Q: The target is ferredoxin from Bacillales: MSEFILVSTTERYRTVTDNPNLEKVADYEYYFFGKKKTTFSICRIKSQDARIVIQGVSEIFADNSIPLKVFPKFETTAEIEKEIYELDQDEESKILKV

The starting binder is a nanobody, numbered sequentially along its chain: ELQLVESGGGLVQAGGSLTVSCAASGDISSFYRMGWSRQAPGKERELVAEIKRGGSTNYADTVKGRFTISRDNAKNTLYLQMNSLKPEDTAMYYCAALAPVNYIFGWHWGQGTQVTVSG

Predicted starting complex, target first:
Amino acid sequence: MSEFILVSTTERYRTVTDNPNLEKVADYEYYFFGKKKTTFSICRIKSQDARIVIQGVSEIFADNSIPLKVFPKFETTAEIEKEIYELDQDEESKILKV
Amino acid sequence: ELQLVESGGGLVQAGGSLTVSCAASGDISSFYRMGWSRQAPGKERELVAEIKRGGSTNYADTVKGRFTISRDNAKNTLYLQMNSLKPEDTAMYYCAALAPVNYIFGWHWGQGTQVTVSG
């Protein structure tokens, strides 16, 4: 059974999705007052023992890595997409599938 | 880790008013949504009120016109003003926030504050 996770990249950090343990299947951009604030990525899990790499936005912040096991898992991409599109309920907020 | 700590619950007579508060340990101005849910004994948890990042609000039909959600971003605090309280409003009230916490996007919940309406 395929498992999916939701990862995010914000103004403060980037979640690395170019990772042999993940397969990125979709990207969504969240805009607030016309400015991109977050990119959401839906990724299929290819290895259960993976760690997810986090990069700080600037060179002065250390990278981090988070065990895959602490991310909520979803059985379908539709479950995740429902959560993402609930953000598009405010006239100042928009979700665009990339 | 984000902490959401509710306070202000208690016992109040029907027709009375009460304000519950939720103090957040993080910057609430960046949260995508915040809100209040409630759970009465033997019932499912239900959304009571929410405020979106842009400031628009939404209310359950059962509280519309009686409850007001608001936030103070400088104090990182969410409020629920409850007026014209009814015994049916008796429940545990939970603060919730939709945000990335420790790089993980999702809903985060407080422990709740009890509101009991007698009469």
């Amino acid at each position: 059974m395929s498992e999916f996770i939701l990862v995010s990249t914000t103004e403060r950090y980037r979640t690395v999705t170019d990772n042999p343990n993940l397969e990125k299947v979709a990207d969504y951009e969240y805009y607030f007052f016309g400015k991109k604030k977050t990119t959401f990525s839906i990724c299929r899990i290819k290895s259960q023992d993976a760690r997810i790499v986090i990069q700080g936005v600037s060179e002065i912040f250390a990278d981090n890595s988070i065990p895959l096991k602490v991310f909520p898992k979803f059985e379908t991409t539709a479950e995740i997409e429902k959560e993402i599109y609930e953000l598009d309920q405010d006239e100042e907020s928009k979700i665009l599938k990339v | 880790e984000l902490q959401l700590v509710e306070s202000g619950g208690g016992l109040v007579q029907a027709g009375g008013s009460l304000t519950v508060s939720c103090a957040a340990s993080g910057d609430i101005s960046s949260f995508y949504r915040m809100g209040w849910s409630r759970q009465a004994p033997g019932k499912e948890r239900e959304l009571v009120a929410e405020i979106k990042r842009g400031g628009s609000t939404n209310y359950a039909d059962t509280v519309k016109g009686r409850f007001t959600i608001s936030r103070d971003n400088a104090k990182n605090t969410l409020y629920l003003q409850m007026n014209s309280l009814k015994p049916e409003d008796t429940a545990m009230y939970y603060c919730a926030a939709l945000a990335p916490v420790n790089y993980i996007f999702g809903w985060h919940w407080g422990q709740g504050t009890q509101v009991t309406v007698s009469g």

A: Every structure and binding outcome here is a computational prediction, not a measurement.

Q: If we make Y103L+F105L in the binder, do we lose affinity?

A: Yes, predicted affinity falls sharply. In the starting CDR3, Y103 lies against target Y13, I54, N64 and I66, and F105 against target L6, F40 and L87. With two leucines, the binder cannot be placed reliably. Leucine is hydrophobic but may be too small to replace these rings. The starting design remains the baseline.

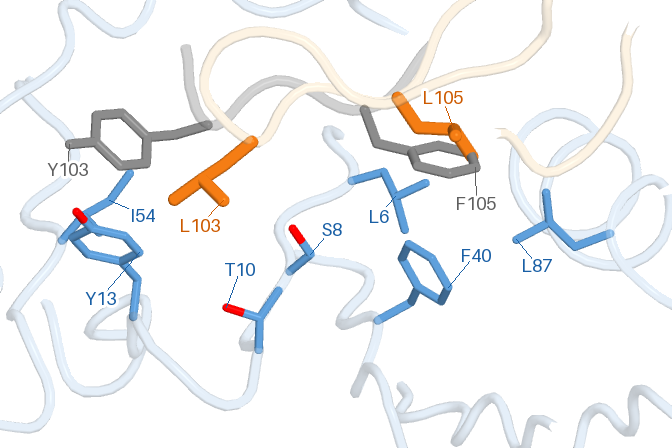
Y103L+F105L, with old side chains in gray, new ones in orange, and target residues including Y13, F40 and I54 in blue. Each close-up shows one of several predicted models, with close polar atoms joined by dashes; the text goes by what most predictions agree on, which may be fewer bonds.

Q: Is the Y32F+G54S variant a stronger binder?

A: Yes, it is predicted to be stronger, and becomes the baseline. In CDR1, losing the hydroxyl removes a hydrogen bond to target T38, but the ring still meets target Y30, F40 and L87. In CDR2, serine keeps the backbone hydrogen bond to target D90 and adds one from its side chain. Binder R33 loses its salt bridge to target E86. Either mutation could account for the gain.

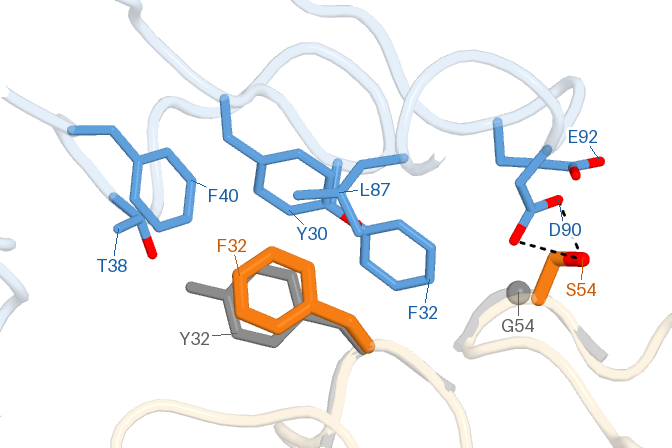
Y32F+G54S, with target Y30, T38, F40, L87 and D90.

Q: Would K52E+Y103T bind more weakly than the baseline, or more strongly?

A: Far more weakly, the prediction says. Binder K52 in CDR2 rests against target D90, which could repel a glutamate, and threonine probably cannot span the surface that Y103 covers. No dependable pose emerges to check either idea.

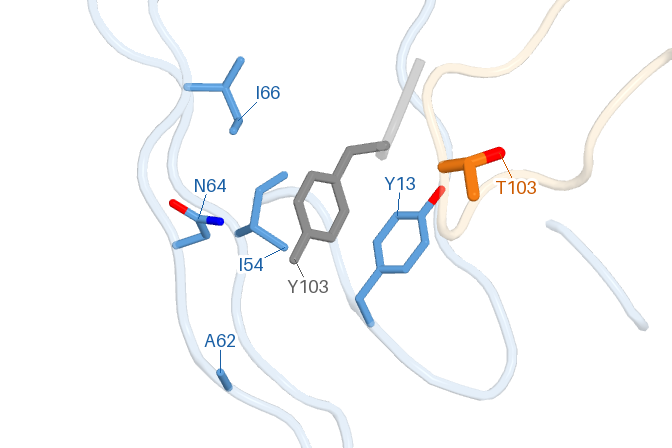
Y103T laid onto the earlier pose, with target Y13, I54, N64 and I66.

Q: Does F32I+Y103M retain less affinity than the baseline?

A: Yes, it is expected to retain much less. The binder gives up rings facing target Y30, F40 and L87 and the patch around target Y13, and its placement becomes uncertain. Both replacements are hydrophobic, which suggests that shape matters too.

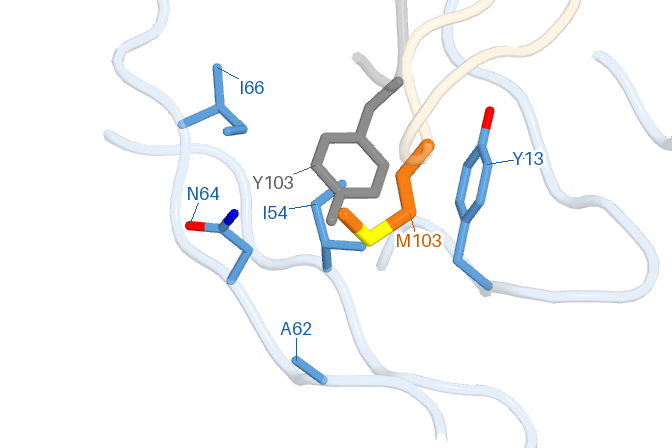
Y103M laid onto the earlier pose, near target Y13, I54 and I66.

Q: Is binding diminished in R33G+Y103P?

A: Yes, modelled binding is greatly diminished, with no trustworthy pose. Glycine removes the CDR1 side chain that hydrogen-bonds to the backbone of target E86. Proline removes the Y103 ring and may also distort CDR3.

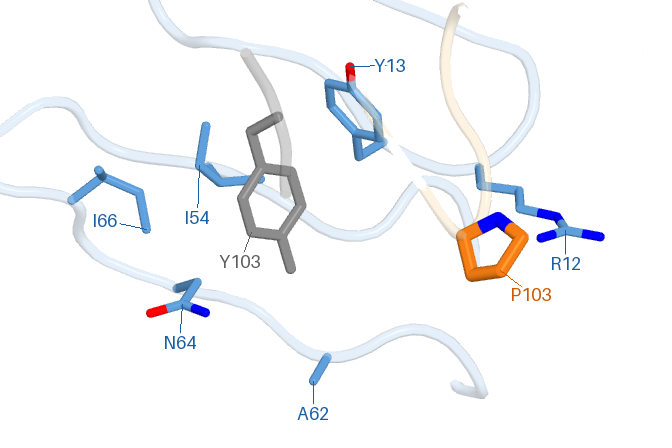
Y103P overlaid on the earlier pose, with target Y13, I54 and N64.

Q: If we make F32W+P100Q, do we lose affinity?

A: Yes, computed affinity drops steeply. Tryptophan still contacts target Y30, F40 and L87. In CDR3, glutamine hydrogen-bonds to target Y13, which proline only grazes. However, binder R33 loses its bond to the target E86 backbone, and binder R53 leaves target F32. The larger side chains may disturb the surrounding fit.

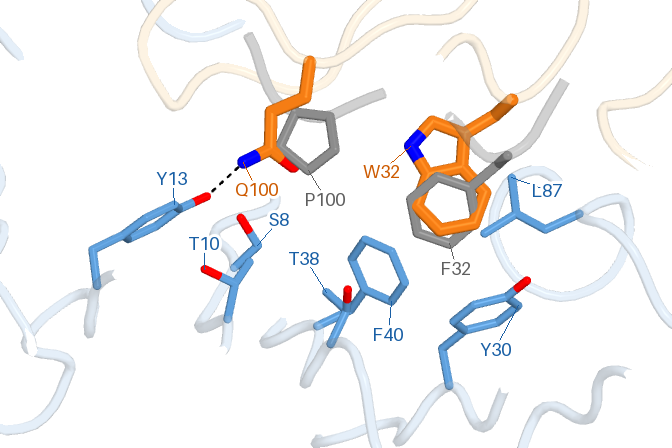
F32W+P100Q, with target Y13, Y30, F40 and L87.

Q: Is S54G+P100L a stronger binder?

A: Yes, stronger by prediction. Where proline only brushes target S8, T10 and Y13, leucine settles against S8, plausibly filling space over that strand. Restoring glycine gives up the side-chain bond to target D90 but keeps the backbone one. Binder R53 gains a hydrogen bond to target Y30, and binder F105 reaches target E83. The baseline is now the starting design with Y32F+P100L.

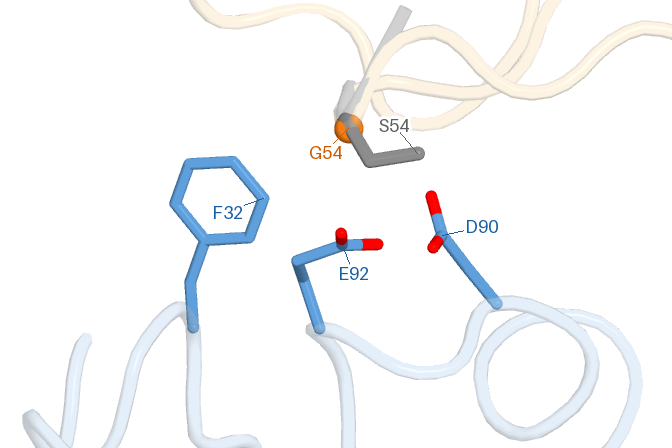
S54G, with target F32, D90 and E92.

Q: Would K52S+F105I bind more weakly than this baseline, or more strongly?

A: Much more weakly, as modelled. Binder K52 touches target Q89 and D90 and hydrogen-bonds to the Q89 backbone, whereas serine merely skims target E86. Isoleucine at 105 keeps target L6 and F40 but loses E83 and L87. The binder shifts, and new salt bridges from its R33 and R53 to target E83 and D90, respectively, apparently fail to compensate.

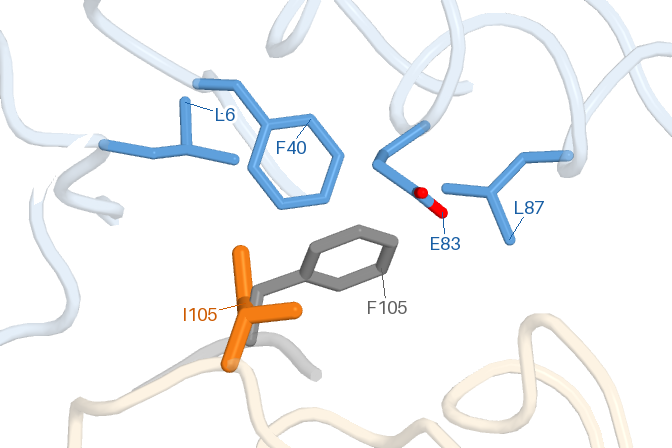
F105I, with target L6, F40, E83 and L87.

Q: Does R33L+Y103K retain less affinity than the baseline?

A: Yes, far less is predicted. Leucine cannot keep the salt bridge and hydrogen bond that binder R33 makes with target E86 in this baseline. The binder docks differently, with its new lysine paired to target E83 instead of covering the Y13 patch. That largely hydrophobic patch probably suits a charge poorly.

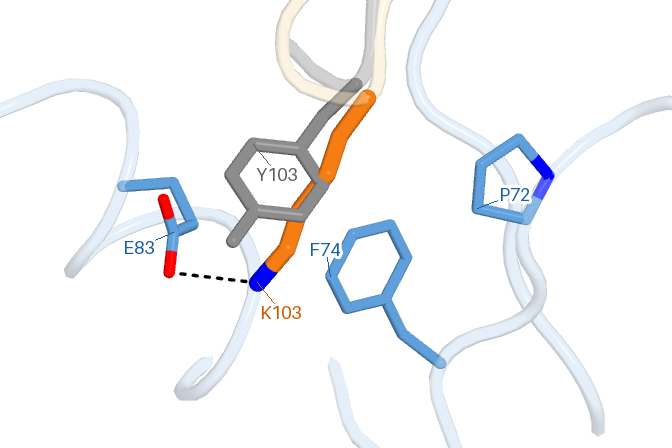
Y103K, with the old binder laid onto the new pose near target P72, F74 and E83.

Q: Is binding diminished in Y103A+F105R?

A: Yes, predicted binding is severely diminished, and no reliable arrangement appears. Alanine would leave the patch around target Y13 mostly uncovered, while arginine would bring a charge against hydrophobic target L6, F40 and L87.

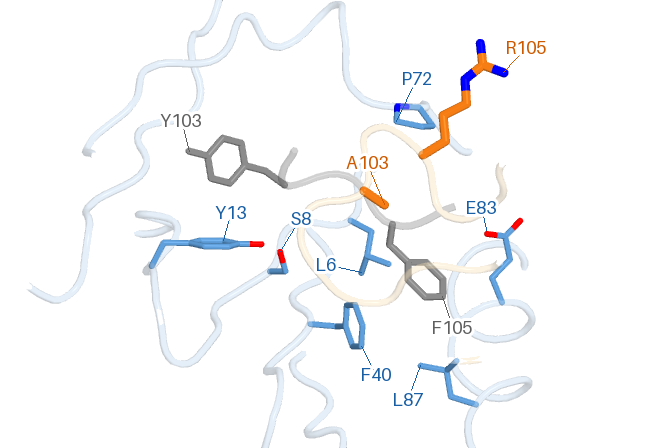
Y103A+F105R laid onto the earlier pose, with target L6, Y13, F40 and L87.

Q: If we make R53H+F105D, do we lose affinity?

A: Yes, a large loss is expected. Binder R53 in CDR2 hydrogen-bonds to target Y30 and leans on target F32, but the variant's contacts are too uncertain to compare. Aspartate at 105 is a plausible cause, since it would face hydrophobic residues and the like-charged target E83.

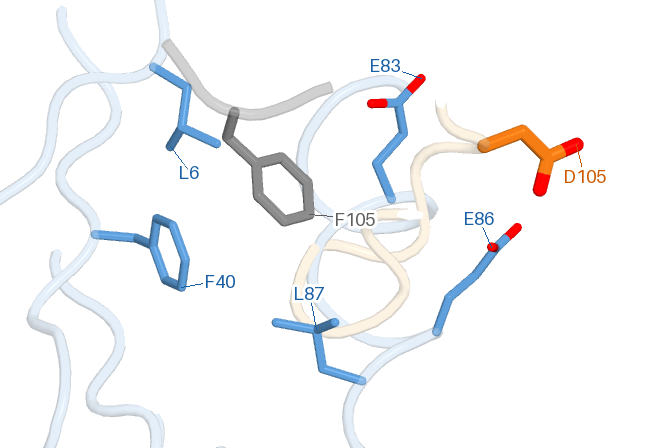
F105D overlaid on the earlier pose, with target L6, F40, E83 and L87.

Q: Is L98W+L100S a stronger binder?

A: No, it is modelled as much weaker. In CDR3, L98 hardly reaches target L87, while tryptophan lies against target L6, F40 and L87. Binder F105 loses target L6, so the two rings may compete for space. Serine gives up the contact with target S8. Binder R33 and R53 lose hydrogen bonds, and binder E50 comes close to the like-charged target E86, although R33 gains a salt bridge to target E83.

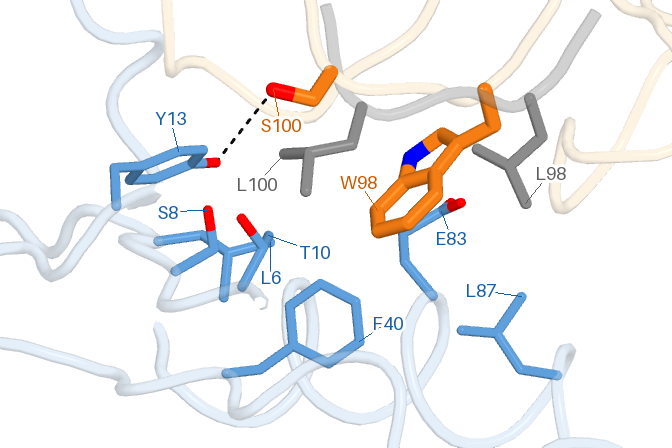
L98W+L100S, with target L6, S8, F40 and L87.

Q: Would F32Y+G54R bind more weakly than the baseline, or more strongly?

A: More weakly, according to the prediction. Tyrosine touches target Y30 and L87 just as phenylalanine does. Arginine trades glycine's backbone bond to target D90 for salt bridges with target D90 and E92. These contacts look favorable and do not explain the decline at this step.

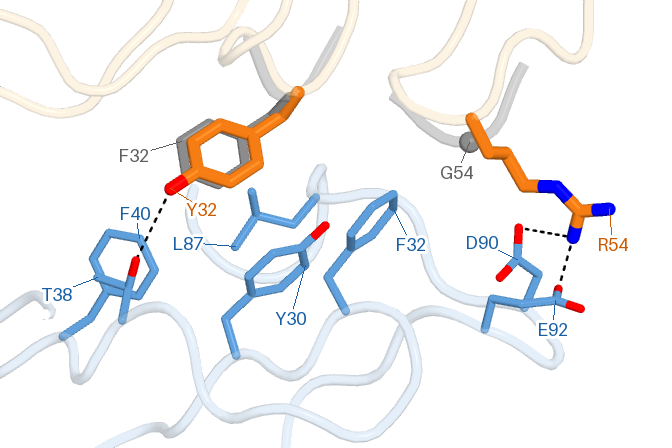
F32Y+G54R, with target Y30, L87, D90 and E92.

Q: Does R53H+L100F retain less affinity than the baseline?

A: Yes, it is computed to retain less. Histidine preserves the hydrogen bond to target Y30 and the contact with target F32, and phenylalanine reaches target F40 as well as S8. Binder K52 and S56 gain hydrogen bonds, while binder F105 loses touch with target E83. The contacts offer no clear reason for the loss.

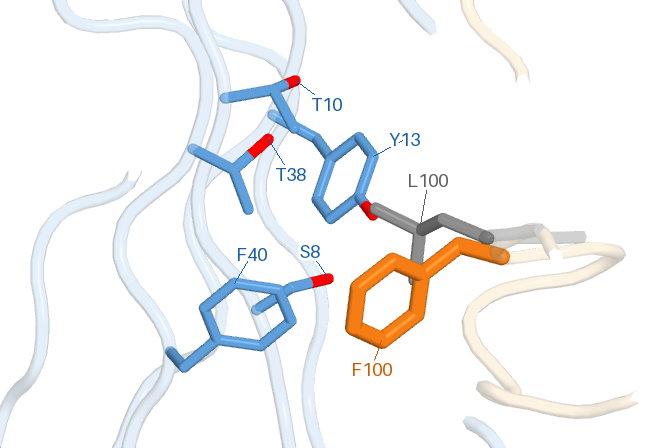
L100F, with target S8, T10, Y13 and F40.

Q: Is binding diminished in L100H+Y103L?

A: Yes, it is predicted to be greatly diminished, and the pose is unresolved. The leucine against target S8 becomes more polar, and the ring against target Y13 and I54 disappears. Earlier steps cast suspicion on the missing ring, though this pair cannot separate the two effects.

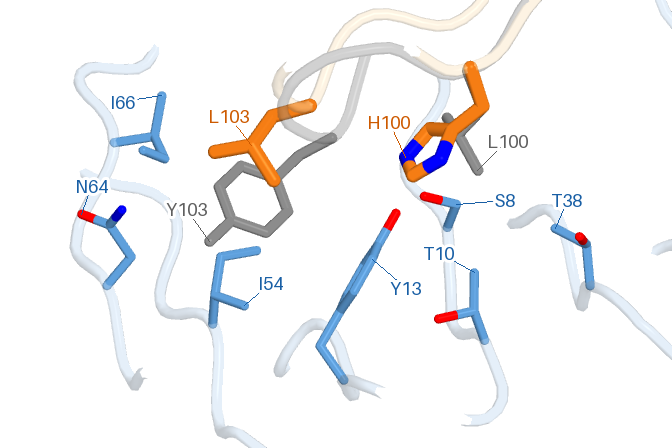
L100H+Y103L laid onto the earlier pose, with target S8, Y13, I54 and I66.

Q: If we make K52Y+Y103L, do we lose affinity?

A: Yes, modelled affinity falls a long way, with no convincing pose. Tyrosine may not fit where the flexible lysine meets target Q89 and D90, and leucine probably covers less of the patch around target Y13.

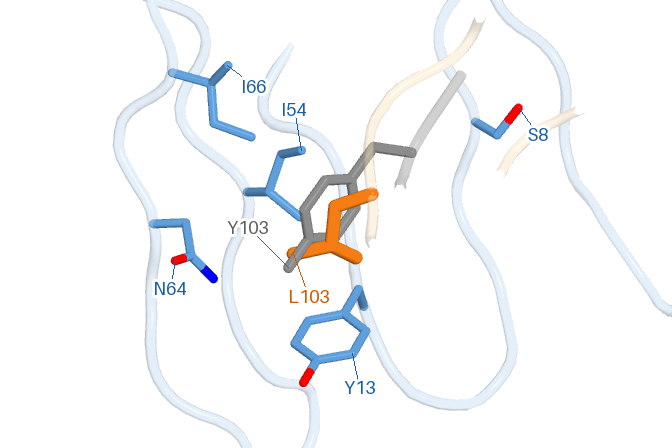
Y103L, with target Y13, I54, N64 and I66.

Q: Is R33H+R53F a stronger binder?

A: No, it is expected to be far weaker. Histidine, shorter and mostly neutral, scarcely reaches target E86, losing arginine's salt bridge and hydrogen bond. Phenylalanine still meets target F32 but cannot hydrogen-bond to target Y30. The binder shifts, suggesting that these polar contacts help position it.

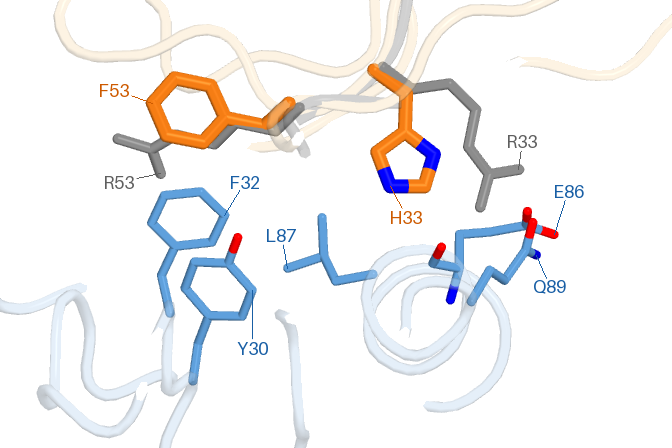
R33H+R53F, with target Y30, F32 and E86.

Q: Which design comes out best overall?

A: The starting nanobody with Y32F+P100L: ELQLVESGGGLVQAGGSLTVSCAASGDISSFFRMGWSRQAPGKERELVAEIKRGGSTNYADTVKGRFTISRDNAKNTLYLQMNSLKPEDTAMYYCAALALVNYIFGWHWGQGTQVTVSG

It is predicted to bind far better than the start, with moderate confidence in its interface.

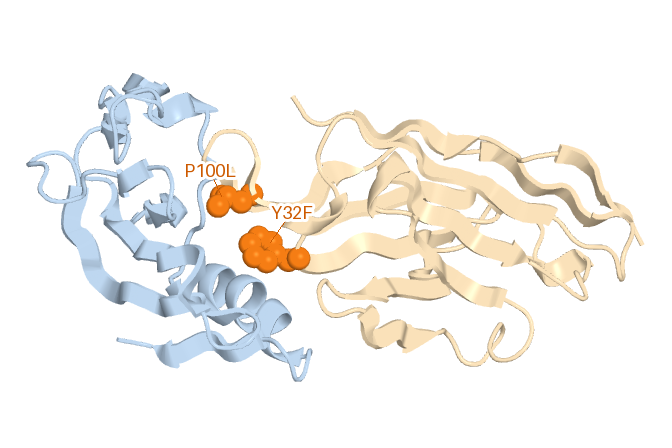
The final complex, with the target in pale blue, the binder in pale orange, and the side chains changed by Y32F+P100L as orange spheres.

Q: What does this target want from a binder?

A: The predictions favor an aromatic, hydrophobic CDR3. Binder Y103 covers target Y13, I54, N64 and I66, and binder F105 covers target L6, F40, E83 and L87. Between them, binder I104, never mutated, rests on target V70, F71 and P72. The favored combination adds leucine at binder position 100, against target S8, and phenylalanine at binder position 32, against target Y30 and L87.

Around that packing, they favor long, positively charged side chains: binder R33 at target E86, binder K52 at target Q89 and D90, and binder R53 at target Y30 and F32. A small residue at binder position 54 keeps the backbone bond to target D90.

They argue against non-aromatic replacements for binder Y103 or F105, since every variant with one fares far worse. Variants with extra bulk at binder positions 32, 54 or 98, or an aromatic ring at 100, also fall behind, sometimes despite added contacts. Because every step pairs two mutations, these preferences for individual positions remain inferences.